Designing a nanobody against an HhH-GPD domain-containing protein

The target, an HhH-GPD domain-containing protein or one domain of it: MLHWFSVDHNDFTKMAAKYGPKLRSALLALPGVGEETADSLLVYVFDQPAFIADKYARNLFSFLGYRRIDTYAKLKRRIKLPANFDDRDAQEFHGLIDEFGKQCKTREQFQKSFLASFSLKNSD

The starting nanobody, numbered sequentially like the target: DVQLQESGGGLVQAGGSLRLSCAASGSPIGFVAVGWWRQAPGKEREFVARILLGGSTKLADSVKGRFTISIDSAENTLALQMNRLKPEDTAVYYCFATHFGEYWGQGTQVTVSS

The two are predicted to dock like this:
């Protein structure tokens, strides 16, 4: 999957322009393409912003206190991205989550990580 | 539910500085993004700055080099340091956060006199 990006970049740009906002739906209509694959293609092949709600993401957001996110679709529906989230943000965000998931498998490890500080202070 | 409250607004002369803060109350659930938008009278709300979970920041071109967005780890609040303020920075500044949905504060007025 990672090796195709060096060939025929123009063809992917033309496909993205052809489908516009329907690109994700078009990818999902392909045989064997599920939601994770479709979103990965959007981000890495089509240079489109998308949230990849993979297993690492579900684990991280569970540590952050999110509930009822045990499937791709459940997390995908519940996460609200900011309006100016672009393709570079999507790649960086996915990469961060992937690297975090490789290093932090437990809630205890999460609590020692810098990501635990990404909560605003609550008042009583 | 999350409720956001801004503070630190006020009147300042051009060239001056202000520091805005945003505090959350309610659920201790982490955020996907936190940031600032502003709205001048008679204009649409416009983006100022935001931080994504993991620390990536983005600022509007009009404020790059003058504004800095950060999370104050000691107070666990979102901050916007605004330096070299200009009259065109006059607006109501709104804190926002995203997780399950979008959450917005009530806004704090920043007025920059020439």
């Amino acid at each position: 999957m990672l090796h195709w990006f060096s060939v025929d970049h123009n063809d992917f740009t033309k496909m993205a322009a052809k489908y516009g906002p329907k690109l994700r739906s078009a990818l999902l209509a392909l045989p064997g393409v599920g939601e994770e694959t479709a979103d990965s293609l959007l981000v890495y092949v089509f240079d489109q912003p998308a949230f990849i709600a993979d297993k690492y993401a579900r684990n991280l957001f569970s540590f952050l206190g999110y509930r009822r996110i045990d499937t791709y679709a459940k997390l995908k529906r519940r996460i609200k991205l900011p309006a100016n989230f672009d393709d570079r943000d999507a790649q960086e965000f996915h990469g961060l989550i992937d690297e975090f998931g490789k290093q932090c498998k437990t809630r205890e490890q999460f609590q020692k990580s810098f990501l635990a500080s990404f909560s605003l202070k609550n008042s009583d | 539910d999350v409720q956001l409250q801004e503070s630190g607004g006020g009147l300042v002369q051009a060239g001056g500085s202000l520091r805005l803060s945003c505090a959350a109350s309610g659920s201790p659930i982490g955020f996907v993004a936190v940031g600032w938008w502003r709205q001048a009278p008679g204009k649409e709300r416009e983006f100022v700055a935001r931080i994504l979970l993991g620390g990536s920041t983005k600022l509007a071109d009009s404020v790059k080099g003058r504004f800095t967005i950060s999370i104050d780890s000691a107070e666990n609040t979102l901050a916007l340091q605004m330096n070299r303020l200009k009259p065109e920075d006059t607006a109501v500044y709104y804190c926002f956060a995203t997780h399950f949905g979008e959450y917005w504060g009530q806004g704090t007025q920043v007025t920059v006199s020439s």

Every structure and binding effect described here is a computed prediction, not a measurement.

1. The starting nanobody is our reference, the design to beat. In its CDR3, T98 and H99 hydrogen-bond to the backbone of target K80, and H99 rests on target Y66. Would you expect T98W/H99Y to bind more or less avidly? Much less avidly, by prediction. No reliable pose emerges. The larger rings may crowd this close backbone pairing, though either replacement could be responsible.

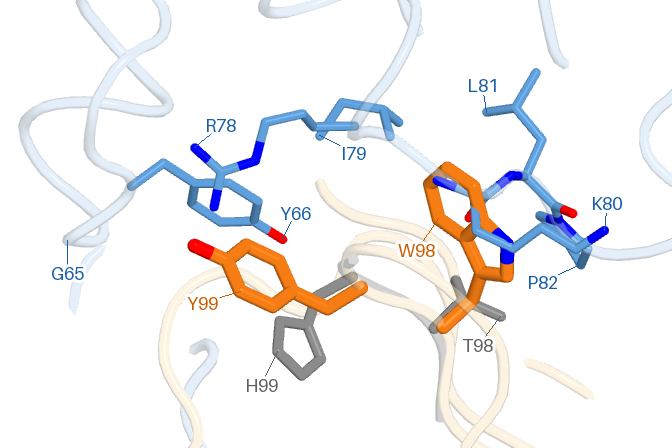
T98W/H99Y laid onto the earlier pose near target Y66 and K80, with old side chains gray, new ones orange and target residues blue. In every panel, a dashed line is a polar contact in that particular model; the description keeps to bonds found in a majority of the models.

2. T98F changes only the threonine that lies against target K80. Might this mutant bind more poorly? Yes, far poorer binding is expected, with no dependable pose. Phenylalanine lacks the hydroxyl and probably needs more room than the site offers.

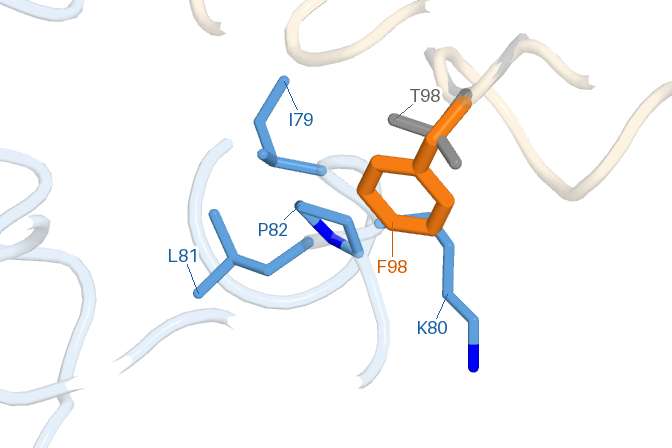
T98F laid onto the earlier pose beside target I79 to P82.

3. T98S removes a methyl group from the same threonine and keeps its hydroxyl. Does that cost anything? Yes, predicted binding falls. Serine still bonds to the target's K80 backbone but no longer packs against that residue, and binder A24, F31 and V34 lose contacts around target S119 and L120. The methyl may help seat the loop in this design.

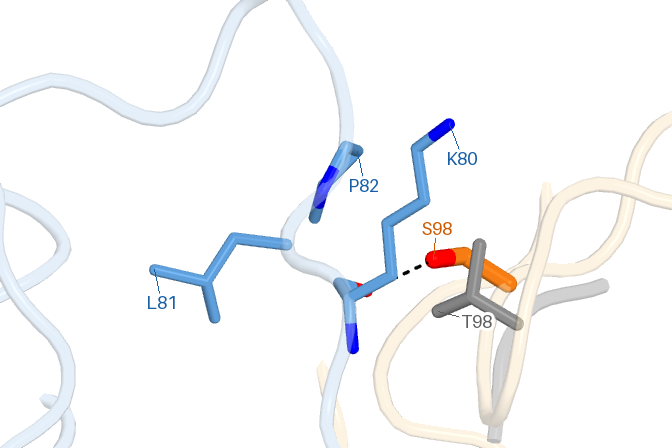
T98S beside target K80, L81 and P82.

4. G54N adds a side chain in CDR2, where glycine only grazes target L96, F114, L115 and F118. What is the verdict? Strongly detrimental in the prediction, which finds no convincing pose. A polar amide may suit this oily patch poorly, or the turn may need glycine's flexibility.

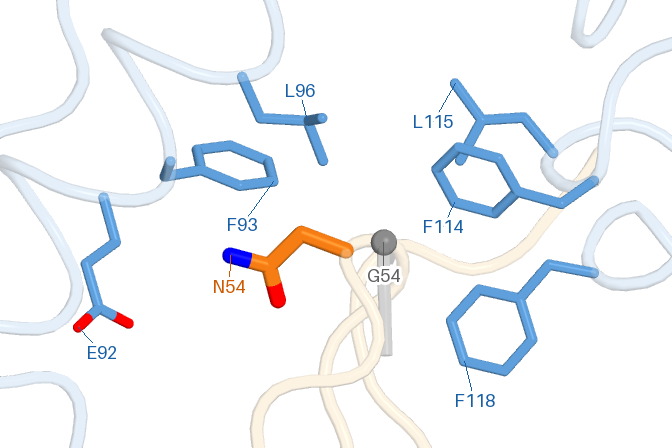
G54N among target L96, F114, L115 and F118.

5. F31G/S56Y/H99L alters all three CDRs. In the reference, F31 lies on target F118 to L120, S56 hydrogen-bonds to target E92, and H99 touches target Y66 and K80. Is the mutant's binding more or less avid? It is predicted to be more avid, and this becomes the reference. The pose shifts. G31 has no steady contact, while binder P28 reaches target L120. Y56 lies against target D89 and E92 and bonds to D89, and L99 keeps the backbone bond to target K80. Tyrosine's broader contact may help, but the credit cannot be divided.

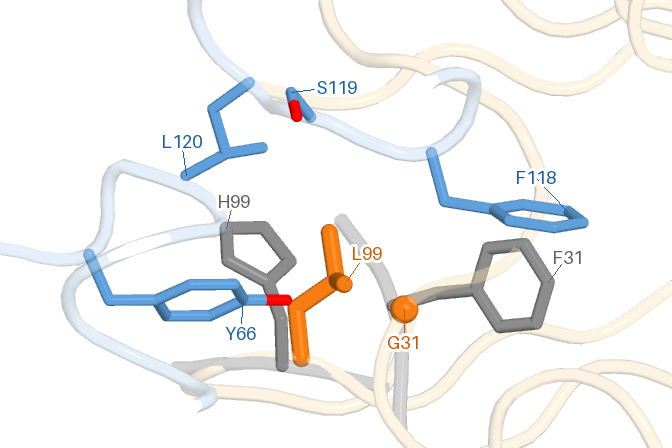
H99L and F31G with target Y66, F118, S119 and L120.

6. L52I/L53I/Y56N reworks CDR2, where L52 touches target F85 and F93, L53 touches target L60, F61 and F93, and Y56 covers target D89 and E92. Should we expect poorer binding? Yes, much poorer, and the model settles on no pose. Isoleucine branches closer to the backbone than leucine and may fit badly, but losing the tyrosine could matter as much.

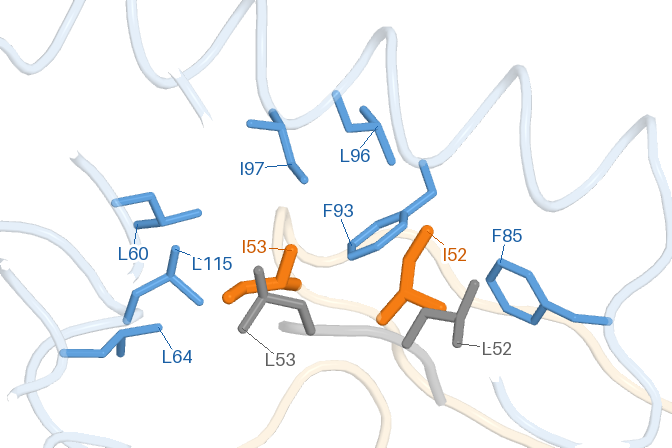
L52I and L53I near target L60, F85 and F93.

7. L53F/K58N/F96W replaces the binder's leucine against target L60, F61 and F93, its lysine paired with target D86 and D89, and its CDR3 phenylalanine on target P82. Is there a price? Yes, a large predicted loss, with no trustworthy pose. Crowding by the larger rings and removal of the positive charge are both plausible causes.

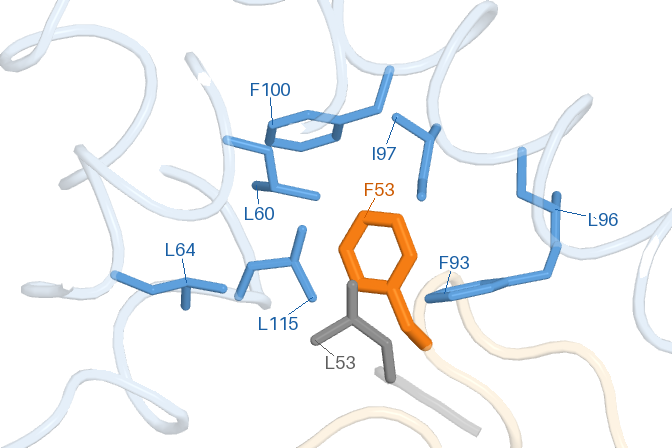
L53F near target L60, L64, F93 and L96.

8. Y56N, now alone, swaps the ring on target D89 and E92 for a short amide. How does it fare? It is predicted to be very detrimental. Asparagine hydrogen-bonds to target E92 but gives up the packing and the bond to D89, and binder R50 loses its bond to target N84. A hydrogen bond apparently cannot replace the ring's surface.

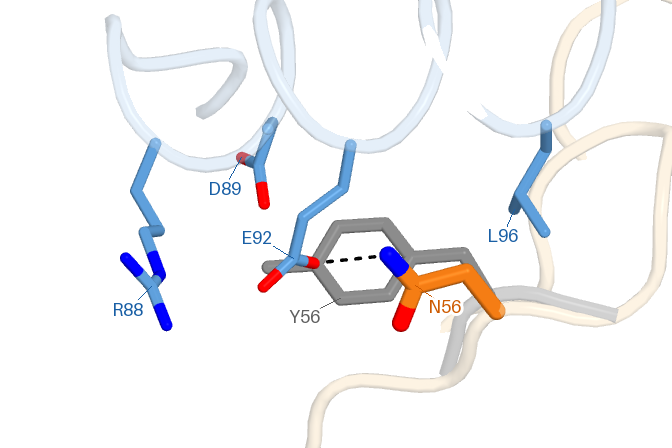
Y56N near target D89 and E92.

9. L53K puts a charge where leucine meets target L60, F61 and F93. More avid or less? Far less avid, the model says. The nanobody takes a different pose, with K53 against target L96. Burying a charge among hydrophobic side chains is costly, which probably disfavors the earlier arrangement.

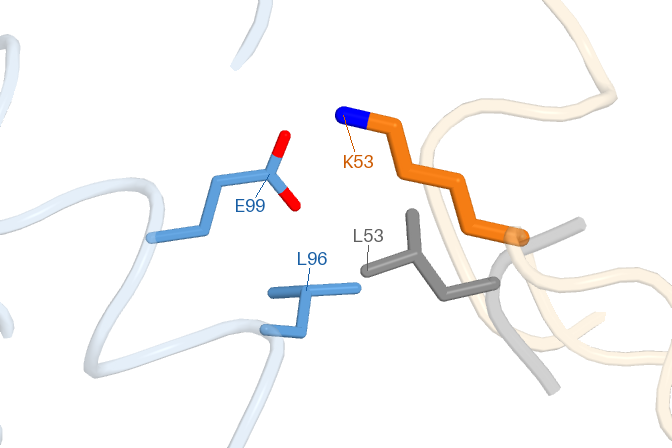
L53K near target L96 and E99, with the old binder laid onto the new pose.

10. V32T/T98S changes the CDR1 valine that touches target F61, I79 and F93, and the CDR3 threonine on target K80 and P82. Might this mutant bind more poorly? No, it should bind better, and it becomes the reference. Both new residues touch the target only lightly, but binder L99 now packs against target I79 and F93, perhaps using space the valine gave up. T98S alone was unfavorable in the starting design, so either its effect depends on its surroundings or V32T outweighs it.

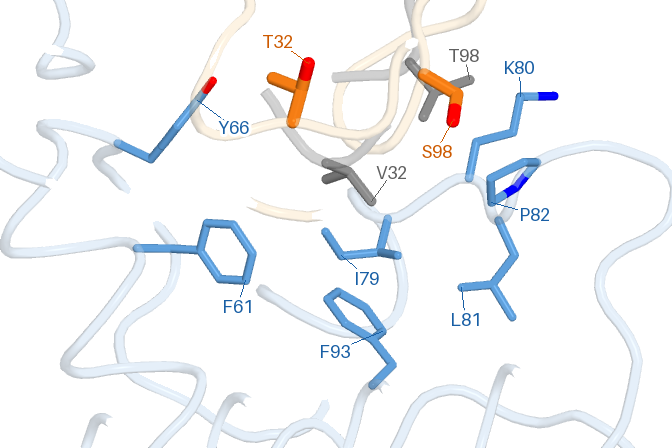
V32T/T98S with target F61, Y66, I79 to P82 and F93.

11. E102D shortens the CDR3 glutamate that lies along target K80. Does it cost us binding? Yes, a great deal in the prediction. Aspartate still touches the lysine and even forms a salt bridge with it, so the contacts do not explain the loss.

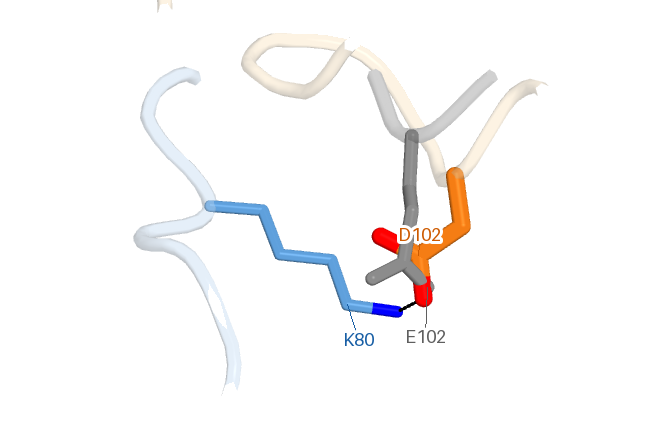
E102D beside target K80.

12. F100Y adds a hydroxyl to the CDR3 ring nestled among target F61, Y66, L75, R78 and I79. The verdict? Detrimental, as modelled. Tyrosine keeps Y66 and reaches target L120 but leaves the rest of that pocket, and binder F96 loses target P82. The largely hydrophobic pocket probably has no good place for a hydroxyl.

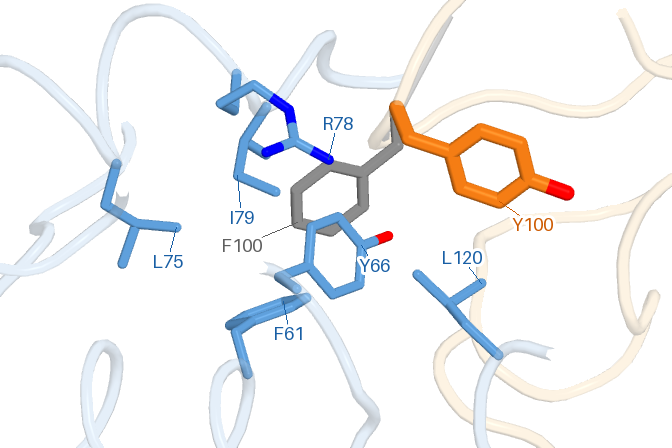
F100Y with target F61, Y66, L75, R78, I79 and L120.

13. S27T/P28G/E102D combines the aspartate with two CDR1 replacements. S27 brushes target L120, P28 rests on target F118 and L120, and E102 lies along target K80. Will it bind more or less avidly? Much less avidly is the prediction, and no pose is well supported. Glycine removes proline's surface and stiffness, but E102D was already damaging alone, so the CDR1 effects remain uncertain.

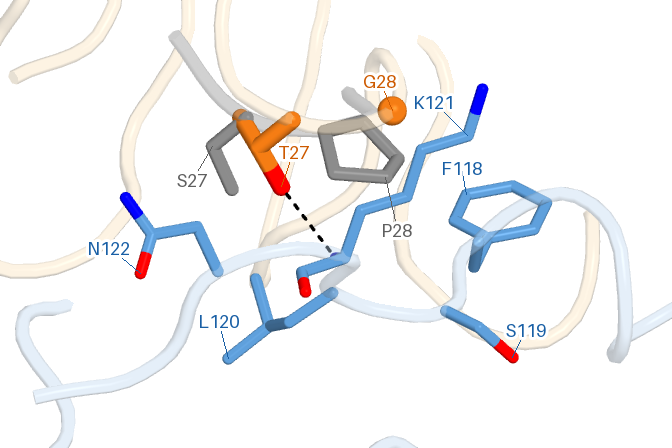
S27T and P28G along target F118 to N122.

14. K58R keeps the positive charge that pairs with target D86 and D89. Could binding be poorer all the same? Yes, poorer binding is expected. Arginine retains the salt bridges but no longer packs on D89, and its charge comes close to target R88. Repulsion there may explain the preference for lysine.

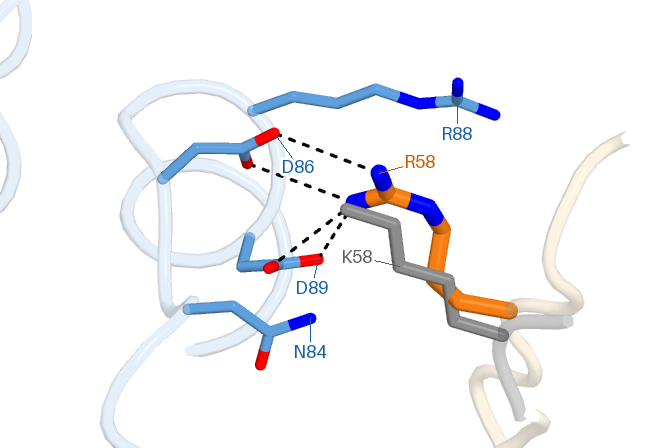
K58R with target D86, R88 and D89.

15. Y56R offers a positive charge in place of the ring, which in this reference lies on target E92 and L96. Is anything lost? Yes, predicted binding drops sharply. Arginine forms salt bridges with target D86, D89 and E92, but also approaches target R88. The pose shifts, gaining contacts around target F118 while binder A33, W37 and R50 lose packing on target P82 or N84. The new ion pairs seem to come at the expense of the wider fit.

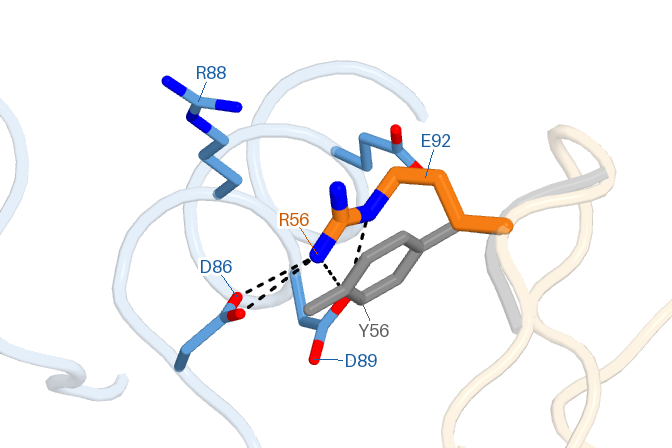
Y56R near target D86, R88, D89 and E92, with the old binder laid onto the new pose.

16. L99H restores the original histidine where leucine packs on target F61, I79 and F93 and pairs with the target's K80 backbone. What should the verdict be? Strongly detrimental, by computation. Histidine hydrogen-bonds to target Y66 in place of those contacts, and neighboring binder F100 loses target F61 and L75. Leucine probably helps hold CDR3 in the hydrophobic patch.

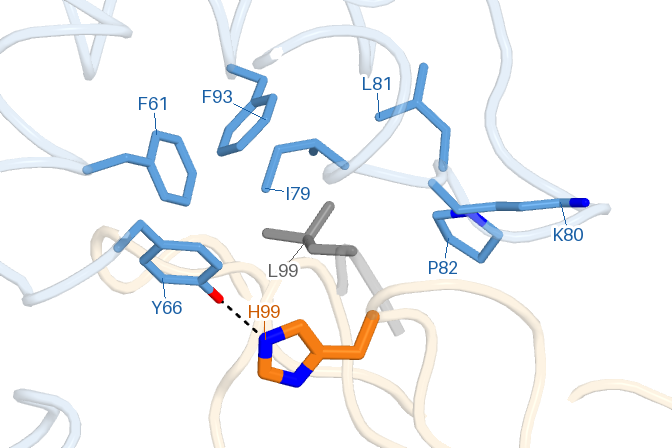
L99H with target F61, Y66, I79, K80 and F93.

17. V34A trims a CDR1 valine that has no steady contact with the target. Does the mutant bind more or less avidly? More avidly, the prediction says, and it becomes the reference. Alanine makes no steady contact either, but binder R50 gains hydrogen bonds to the backbone of target A83 and N84. The effect is presumably indirect, perhaps through repacking within the nanobody.

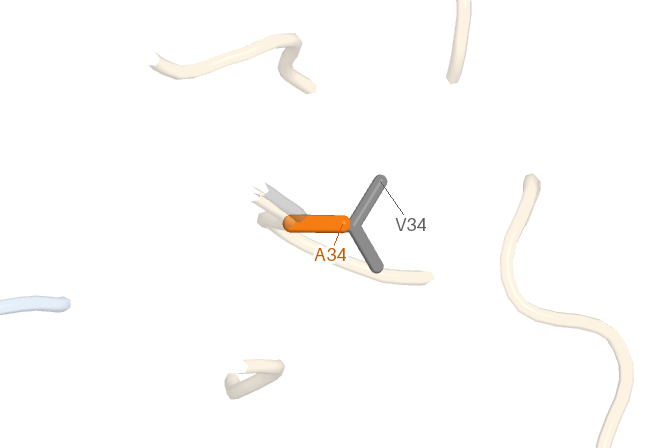
V34A, with no target residue close enough to be drawn.

18. L52A/S98I shrinks the leucine on target F85 and F93 and enlarges the serine bonded to the target's K80 backbone. Might it bind more poorly? Yes, far poorer binding is predicted, with no credible pose. Alanine may leave a gap, while isoleucine brings bulk and no hydroxyl to a site where phenylalanine also fared badly. Either could be the cause.

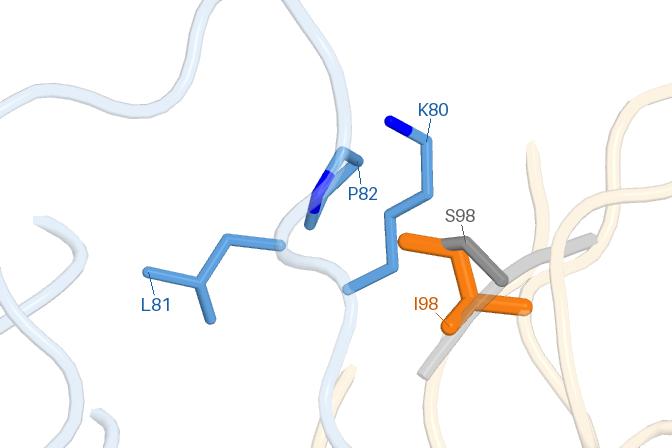
S98I laid onto the earlier pose beside target K80, L81 and P82.

19. G55V gives a branched hydrophobic side chain to a CDR2 glycine with no steady target contact. Does it cost anything? No, it gains predicted binding and is kept. Valine packs against target L96 and F114, probably extending the hydrophobic interface. Binder P28 also reaches target S119, and binder E102 forms a salt bridge with target K80.

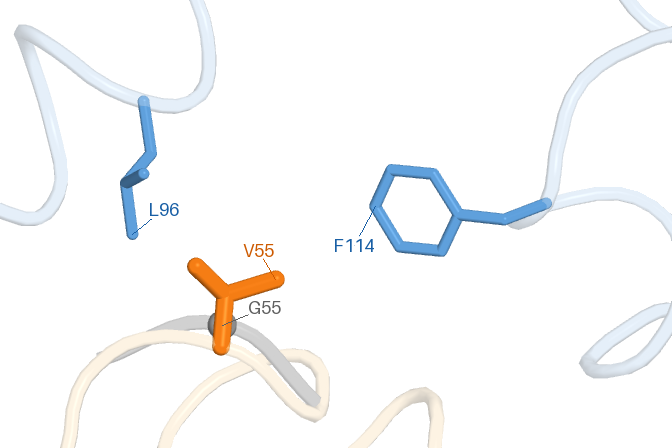
G55V against target L96 and F114.

That mutant is the best design overall, carrying F31G/V32T/V34A/G55V/S56Y/T98S/H99L. Its interface is modelled with confidence, and it is predicted to bind far better than the starting nanobody.

Its sequence is: DVQLQESGGGLVQAGGSLRLSCAASGSPIGGTAAGWWRQAPGKEREFVARILLGVYTKLADSVKGRFTISIDSAENTLALQMNRLKPEDTAVYYCFASLFGEYWGQGTQVTVSS

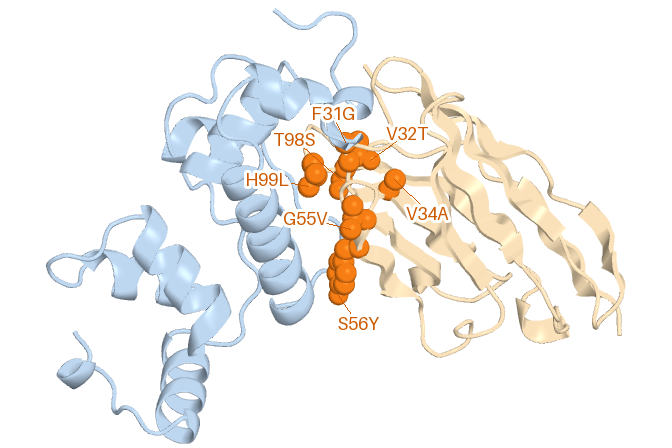
The final complex, with the target pale blue, the binder pale orange and the side chains that differ from the start as orange spheres.

What does this target want from a binder? The predictions favor well-fitted nonpolar side chains on its hydrophobic face. Binder L99 and F100 cover the patch around target F61 and I79, L52 and L53 meet target F93, V55 reaches target L96 and F114, and P28 lies on target F118 to L120. They disfavor a charge at binder position 53, asparagine at 54, histidine at 99 and tyrosine at 100.

Along target K80 to N84, the predictions favor close hydrogen bonding to the backbone, supplied by binder S98, L99 and R50. Position 98 appears to need a small hydroxyl-bearing residue and no extra bulk, and glutamate is preferred to aspartate at 102. At the acidic patch of target D86, D89 and E92, they favor binder R50 and K58 for charge and Y56 for its broad ring. Arginine at 56 or 58, close to target R88, is best avoided, and an added salt bridge is no guarantee of better predicted binding. Smaller residues at binder positions 31, 32 and 34 or a slight gain in polarity there accompany the favored designs, though only the alanine at 34 was tested alone.